Researcher: The target is a DUF2526 domain-containing protein, or possibly one domain of it, and the binder is an antibody Fv.

Target sequence: MSHLEEVVTRVDAAIKESVIAHMNELLVELSNDPELSREDRYTQQQRLRNTIAHHGRHHQEEVEARREQLTKNGTIL

Starting design: VH: EVQLQQSGAELVRAGSSVKMSCKASGYTFTKYLMNWVKQRPGQGLEWIGYIYPKNDYTKYNEKFKGKTTLTVDKSSSTAYMQLRSLTSEDSAVYFCARSLNIGDDWAMAYWGQGTTLTVSS VL: DIQMTQTTSSLSASLGDRVTISCRASQDVKKFLNWYQQKPDGTVSLLIYYASKLHSGVPSRFSGSGSGTDYSLTISNLEQEDIATYFCQQDFSSSWTFGGGTKLEIK

Backbone model:
Amino acid sequence: MSHLEEVVTRVDAAIKESVIAHMNELLVELSNDPELSREDRYTQQQRLRNTIAHHGRHHQEEVEARREQLTKNGTIL
Amino acid sequence: EVQLQQSGAELVRAGSSVKMSCKASGYTFTKYLMNWVKQRPGQGLEWIGYIYPKNDYTKYNEKFKGKTTLTVDKSSSTAYMQLRSLTSEDSAVYFCARSLNIGDDWAMAYWGQGTTLTVSS
Amino acid sequence: DIQMTQTTSSLSASLGDRVTISCRASQDVKKFLNWYQQKPDGTVSLLIYYASKLHSGVPSRFSGSGSGTDYSLTISNLEQEDIATYFCQQDFSSSWTFGGGTKLEIK
Repeated sequence: MSHLEEVVTRVDAAIKESVIAHMNELLVELSNDPELSREDRYTQQQRLRNTIAHHGRHHQEEVEARREQLTKNGTIL
Repeated sequence: EVQLQQSGAELVRAGSSVKMSCKASGYTFTKYLMNWVKQRPGQGLEWIGYIYPKNDYTKYNEKFKGKTTLTVDKSSSTAYMQLRSLTSEDSAVYFCARSLNIGDDWAMAYWGQGTTLTVSS
Repeated sequence: DIQMTQTTSSLSASLGDRVTISCRASQDVKKFLNWYQQKPDGTVSLLIYYASKLHSGVPSRFSGSGSGTDYSLTISNLEQEDIATYFCQQDFSSSWTFGGGTKLEIK
């Protein structure tokens, strides 16, 4: 297994786990990896960044959905 | 002061091998990439590859795989480049060059004076 | 491989002039583009990295710009010591490549 394949596997696992702190730690680790090209580093870091951004939107959507549900049940905000 | 001192000029026969050196001083040898660059007479620069002295990781330009071996001796802070099966195409000046860092900036910040290789038939 | 093209191989200018040297990459290099100076005696030094960052000790009359595939090096107020060949180089891909160089002469 090549180093890039190992990194892709680690990025895949971190995305599936979906813990923001762990994904941020991996972003930093990739920035200091002399065995990755800038291109490969950029590609894998973008995968992590996109997931972190989606996680923020998903959380916001959950908050809005809960507020809407509370409003439909007659709960005053 | 960062300094890279390269070994002297080489005159060698076609078909043989040569090993040239680049002795580093003024910085922590294991913290930075060491690059090698080729320049044929009257021509531009061509990247050969780099070695990371901390763990001996090497990355080669595809054109130089099989031609070139990069090594280091951490105890003497010296990088080596071996060229094998020499031809007239290998006659050039060869530079070693240290990166800025391994993080965000890999530009070749410090260069040796070059080693001239002449391959005779 | 990412091809780096410097279409101007040779350029003559007068002392005090402002000169611009162009470099084009065959694909987007995300600003991972460096500029080097090679003096007539063969000495090579870094001028600019990451498209526009000035390396320590380099005179402020040197500047870099660009993004995507198009980059340039500008030398303002040209001095005699600026007689050299200038190379662009990308370190974005796994195989780093240089432009063919632009030789600058003072007329």

Where is the site?

Modeller: It spans a target loop, Asp33 to Ser37, and the flanking helices, including Ser31, Asn32, Arg38, Glu39, Arg41 and Tyr42. Binder residues are marked HC for heavy chain or LC for light chain, numbered sequentially along each; unmarked residues are the target's. All structures and binding changes here are computed, not measured. Each variant is built on and compared with the incumbent, the leading design so far.

Researcher: What happens to binding if we go with HC tyrosine 52 to valine?

Modeller: It's predicted to stay roughly unchanged. In CDR-H2, valine rests against Pro34 as the tyrosine does, so a ring seems unnecessary. HC Ile102 also reaches Pro34, while HC Trp106 leaves it and HC Gly103 loses its backbone hydrogen bond to Arg38. The starting design remains the incumbent.

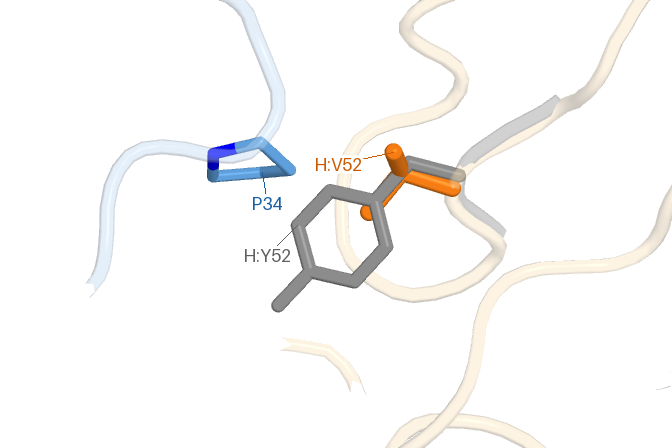
HC tyrosine 52 to valine beside Pro34, with the old side chain gray, the new one orange and target residues blue. Here and below, any dashes link polar atoms that lie close in one sampled model; some don't hold up in repeat predictions, and the text doesn't count them.

Researcher: Judge the variant with HC tyrosine 52 to serine, LC phenylalanine 92 to tyrosine and LC serine 94 to isoleucine: does binding drop?

Modeller: No, it holds steady in the prediction, though the binder sits differently. HC Ser52 lets go of Pro34, and LC Ile94 loses the serine's faint touch on Ser37. In CDR-L3, LC Phe92 lies against Arg38, Glu39 and Tyr42 and makes backbone hydrogen bonds to the first two; tyrosine keeps only the packing on Arg38. These losses don't explain the even result. The incumbent stays.

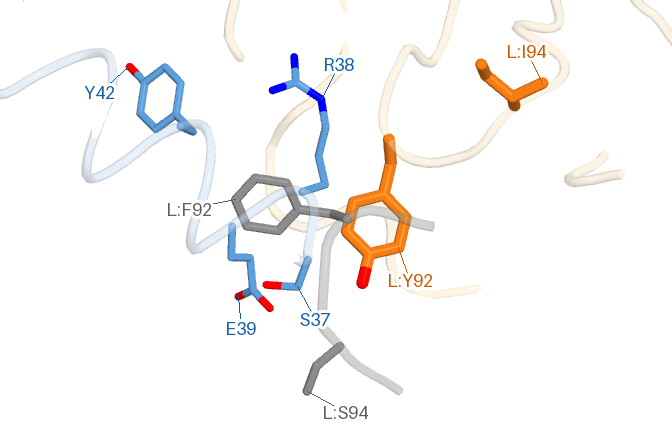
LC phenylalanine 92 to tyrosine and serine 94 to isoleucine, with Ser37, Arg38, Glu39 and Tyr42.

Researcher: How would binding shift if the binder took on HC isoleucine 102 to tyrosine?

Modeller: It would likely weaken. This CDR-H3 isoleucine only grazes Ser31, Asn32 and Arg41. The variant can't be placed reliably, so the idea that a larger ring crowds this spot is only a guess. Isoleucine stays.

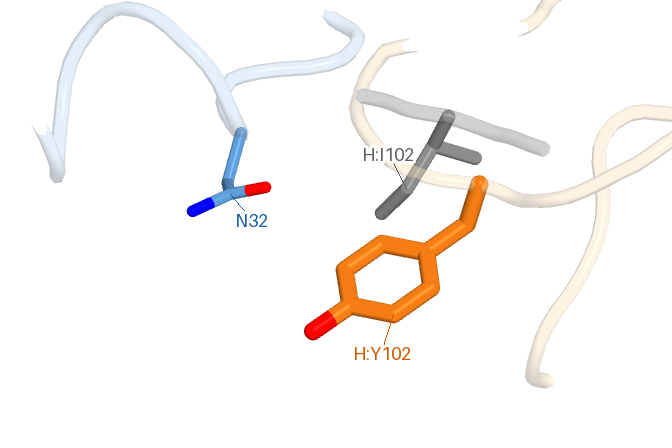
HC isoleucine 102 to tyrosine near Asn32.

Researcher: What would you expect from HC tyrosine 52 to phenylalanine, HC aspartate 104 to isoleucine and LC serine 94 to valine?

Modeller: Much weaker predicted binding, with no dependable binding position. The originals respectively contact Pro34, hydrogen-bond to Arg38 through the backbone, and brush Ser37. Losing an acid near an arginine could matter, but no swap is isolated, and none is kept.

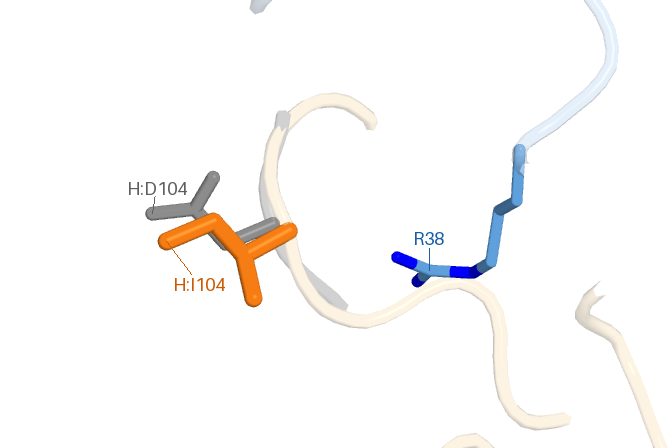
HC aspartate 104 to isoleucine near Arg38.

Researcher: Do HC glycine 103 to phenylalanine, LC phenylalanine 32 to leucine and LC phenylalanine 92 to methionine weaken binding?

Modeller: Yes, sharply, the model predicts, and it finds no convincing fit. HC Gly103's backbone bonds to Arg38 and Arg41, while both LC rings lie against Arg38. Aromatic faces suit arginine's flat, charged end, so removing them may hurt, as may the bulk replacing glycine. The incumbent stands.

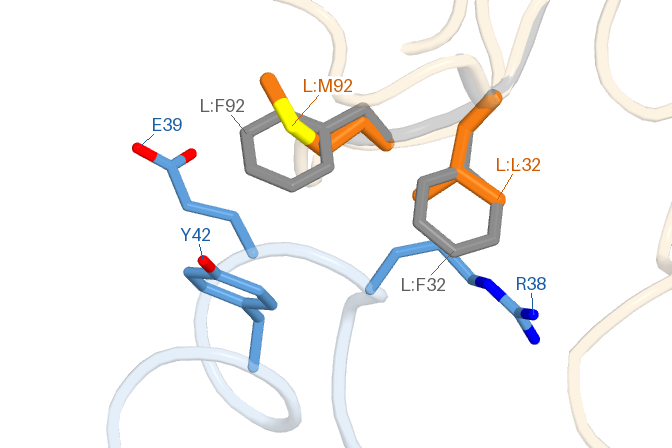
LC phenylalanine 92 to methionine and phenylalanine 32 to leucine, overlaid on the earlier pose, with Arg38, Glu39 and Tyr42.

Researcher: Can you tell me whether HC aspartate 105 to serine improves or worsens binding?

Modeller: It's predicted to improve it. Both side chains make only glancing contact with Arg38, so the contacts don't explain the gain. This variant becomes the incumbent.

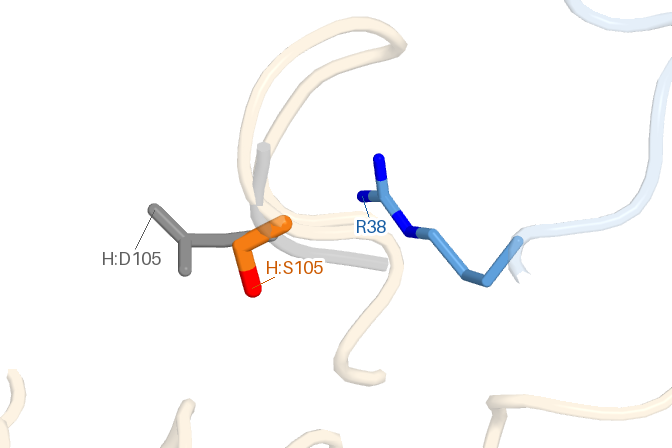
HC aspartate 105 to serine near Arg38.

Researcher: What happens with HC serine 105 back to aspartate, HC tryptophan 106 to tyrosine and LC serine 94 to aspartate?

Modeller: Predicted binding gets weaker. HC Trp106 covers Pro34, Ser37, Arg38 and Arg41. Tyrosine keeps the arginines and hydrogen-bonds to Arg41 and Leu36's backbone, but gives up Pro34 and Ser37. HC Asp105 and LC Asp91 form salt bridges with Arg38, while HC Gly103 loses its bond there. LC Asp94, replacing a serine that skims Ser37, lands near the like-charged Asp40. Repulsion and lost packing may outweigh the new bonds. We keep the incumbent.

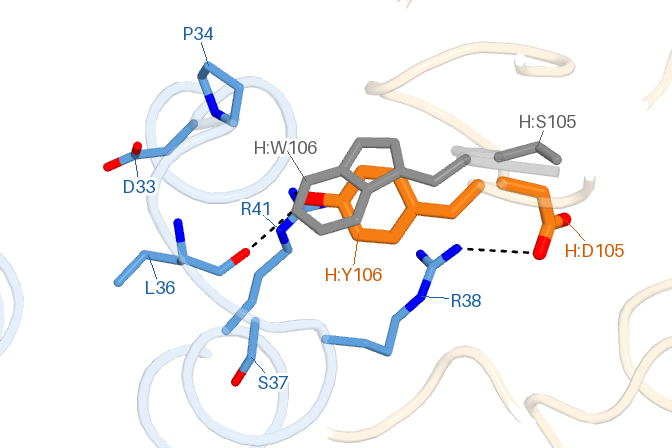
HC tryptophan 106 to tyrosine and serine 105 to aspartate, with Pro34, Leu36, Arg38 and Arg41.

Researcher: Judge HC glycine 103 to leucine: does binding drop?

Modeller: Yes, it's expected to drop. Leucine preserves the backbone bonds to Arg38 and Arg41 and adds contact with Ser31, so the contacts offer no reason for the loss. It isn't carried forward.

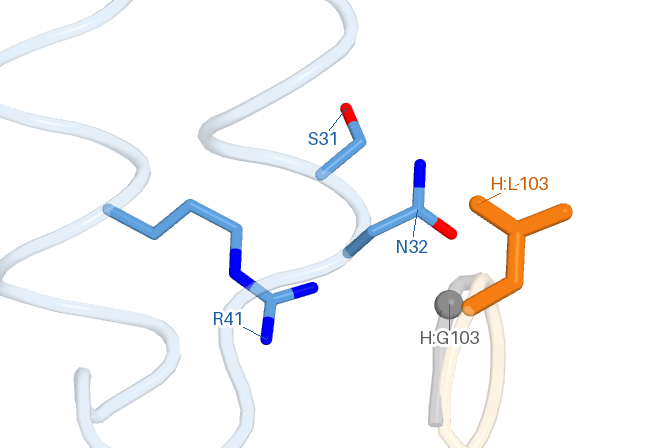
HC glycine 103 to leucine, with Ser31, Asn32 and Arg41.

Researcher: How would binding shift with HC tyrosine 57 to glutamate?

Modeller: It would likely weaken greatly. This CDR-H2 tyrosine leans on Glu35, and without it the placement is uncertain. Glutamate plausibly both removes a broad contact surface and sets one negative charge against another. Tyrosine stays.

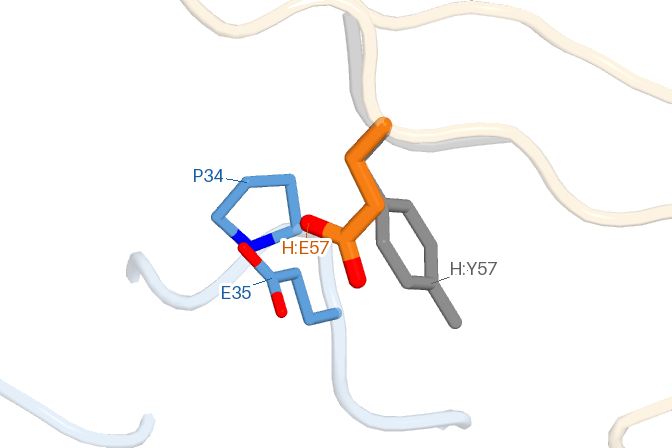
HC tyrosine 57 to glutamate, overlaid on the earlier pose, with Pro34 and Glu35.

Researcher: What would you expect LC aspartate 91 to glutamate to do, if anything?

Modeller: Strengthen binding, by prediction. The aspartate hardly reaches Arg38, whereas glutamate, one carbon longer, forms a salt bridge with it. That apparently outweighs losing HC Gly103's bond to Arg41 and HC Trp106's contact with Ser37. The new incumbent carries LC Glu91 alongside HC Ser105.

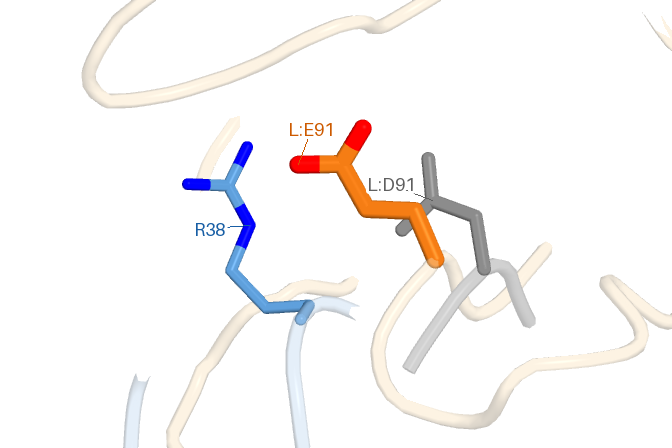
LC aspartate 91 to glutamate beside Arg38.

Researcher: Do HC tyrosine 57 to serine, HC aspartate 104 to valine and LC phenylalanine 32 to aspartate weaken binding?

Modeller: Yes, by a large predicted margin, leaving no trustworthy arrangement. The swaps remove a ring from Pro34 and Glu35, alter a residue whose backbone bonds to Arg38, and take another ring off Arg38. An added acid near that arginine doesn't appear to compensate, though the effects can't be separated. The incumbent holds.

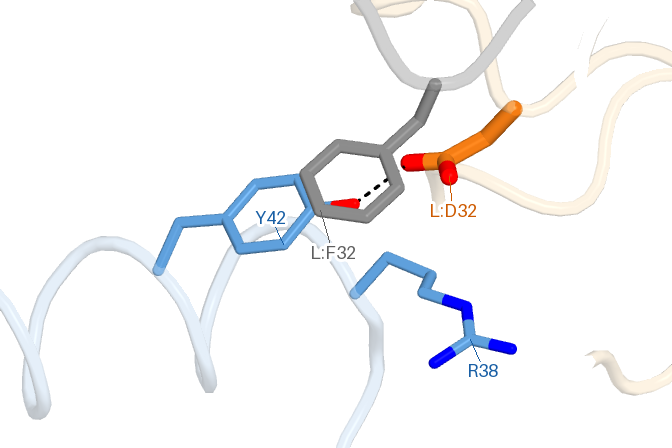
LC phenylalanine 32 to aspartate, with Arg38 and Tyr42.

Researcher: Do HC asparagine 101 to alanine, HC isoleucine 102 to glycine and HC glycine 103 to methionine improve or worsen binding?

Modeller: Together they're predicted to improve it. HC position 101 has no lasting target contact either way. HC Gly102 gives up the isoleucine's packing on Asn32 and just brushes Arg38. HC Met103 keeps the backbone bond to Arg38 and settles against Ser31. Leucine also reaches Ser31 yet fares worse, so that contact alone is no explanation. Perhaps a neighbouring glycine lets the loop accommodate flexible methionine. All three enter the incumbent, with the credit shared.

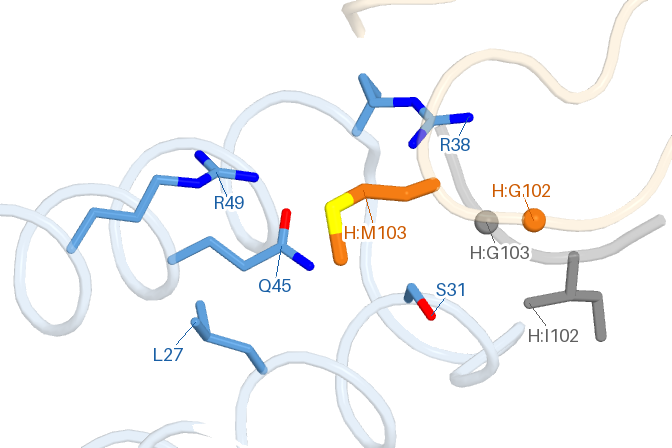
HC glycine 103 to methionine and isoleucine 102 to glycine, with the old binder overlaid on the new pose, near Leu27, Ser31 and Arg38.

Researcher: What happens if we go with HC leucine 33 to arginine, HC tyrosine 57 to tryptophan and HC aspartate 104 to leucine?

Modeller: Predicted binding gets far weaker, and the complex is too uncertain to read. In the incumbent, HC Leu33 of CDR-H1 grazes Pro34, HC Tyr57 covers Pro34 and Glu35, and HC Asp104 now only skims Arg38. Added bulk near the proline or the lost acid could be responsible. None is adopted.

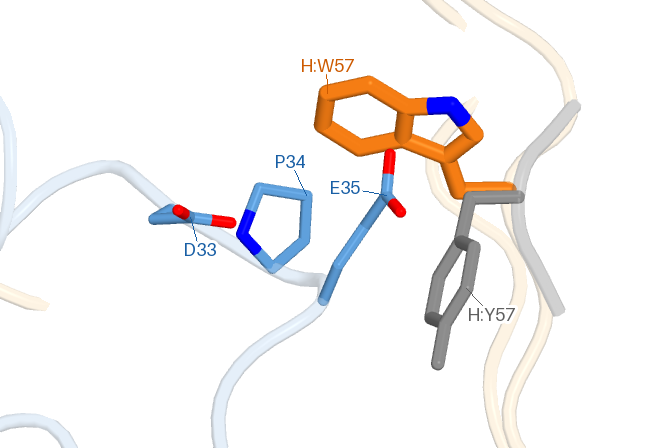
HC tyrosine 57 to tryptophan, overlaid on the earlier pose, with Asp33, Pro34 and Glu35.

Researcher: Judge HC tyrosine 50 to glutamate: does binding drop?

Modeller: Yes, steeply in the prediction, with no credible docking. This CDR-H2 tyrosine hydrogen-bonds to Pro34's backbone. A charged glutamate can't donate that bond, and it brings negative charge toward an acidic loop; either could explain the fall. Tyrosine stays.

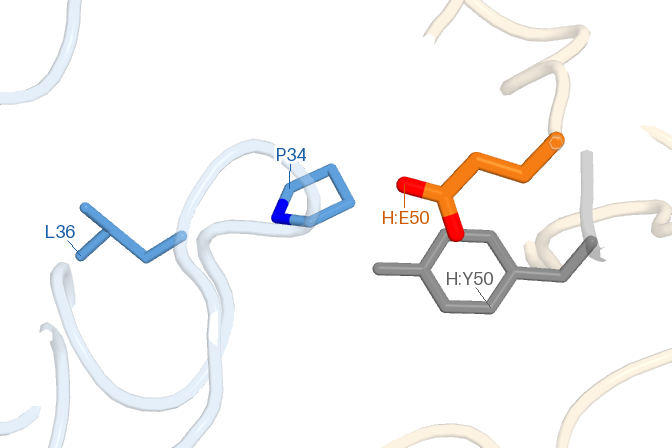
HC tyrosine 50 to glutamate, with Pro34 and Leu36.

Researcher: How would binding shift with LC phenylalanine 92 to arginine?

Modeller: It would likely weaken a great deal. Arginine keeps the packing and backbone bond with Glu39 and adds a salt bridge, but loses Arg38 and Tyr42. LC Lys30 also leaves Tyr42 to pair with Glu39. HC Met103 reaches Leu27, and HC Asp104 regains its backbone bond to Arg38. These gains seem a poor trade for the ring's contacts, and the swap is dropped.

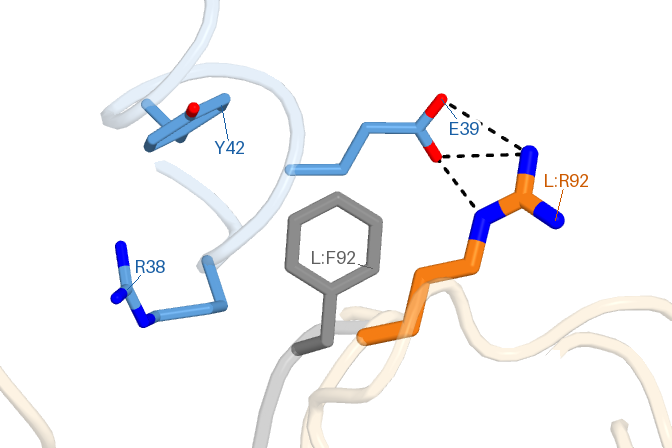
LC phenylalanine 92 to arginine, with Arg38, Glu39 and Tyr42.

Researcher: Which design comes out best?

Modeller: The incumbent with HC Ala101, Gly102, Met103 and Ser105, plus LC Glu91. Its predicted binding is far better than the start's, with moderate confidence in the interface.

Final design: VH: EVQLQQSGAELVRAGSSVKMSCKASGYTFTKYLMNWVKQRPGQGLEWIGYIYPKNDYTKYNEKFKGKTTLTVDKSSSTAYMQLRSLTSEDSAVYFCARSLAGMDSWAMAYWGQGTTLTVSS VL: DIQMTQTTSSLSASLGDRVTISCRASQDVKKFLNWYQQKPDGTVSLLIYYASKLHSGVPSRFSGSGSGTDYSLTISNLEQEDIATYFCQQEFSSSWTFGGGTKLEIK

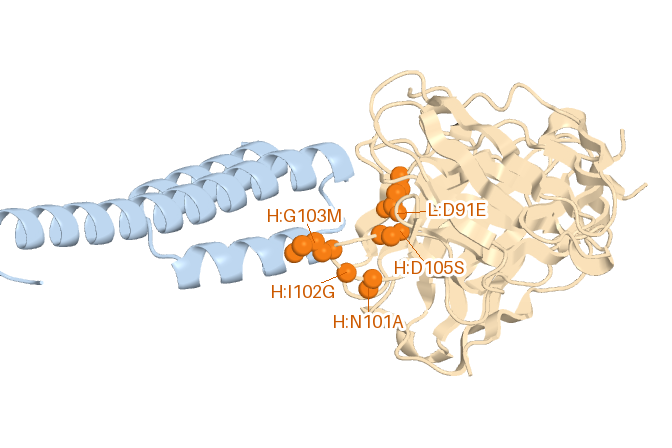
The final complex, with the target pale blue, the binder pale orange and side chains changed from the start as orange spheres.

Researcher: What does this target want from a binder?

Modeller: Around Arg38, the predictions favor an acid long enough to reach it, LC Glu91, and aromatic rings at LC positions 32 and 92, which join LC Lys30 against Tyr42. Around Pro34, they favor HC Tyr50's hydrogen bond, HC Tyr57's ring over Pro34 and Glu35, and HC Trp106 spanning to Arg41. HC position 52 tolerates valine. In CDR-H3, they favor serine at 105 and the Ala101, Gly102, Met103 combination, with methionine's backbone holding Arg38.

They disfavor glutamate at HC 50 or 57, arginine at LC 92, and tyrosine at HC 102 or leucine at HC 103 as lone swaps. Hydrophobic replacements for HC Asp104 and an acid at LC 94 also look risky, though these appear only in combinations.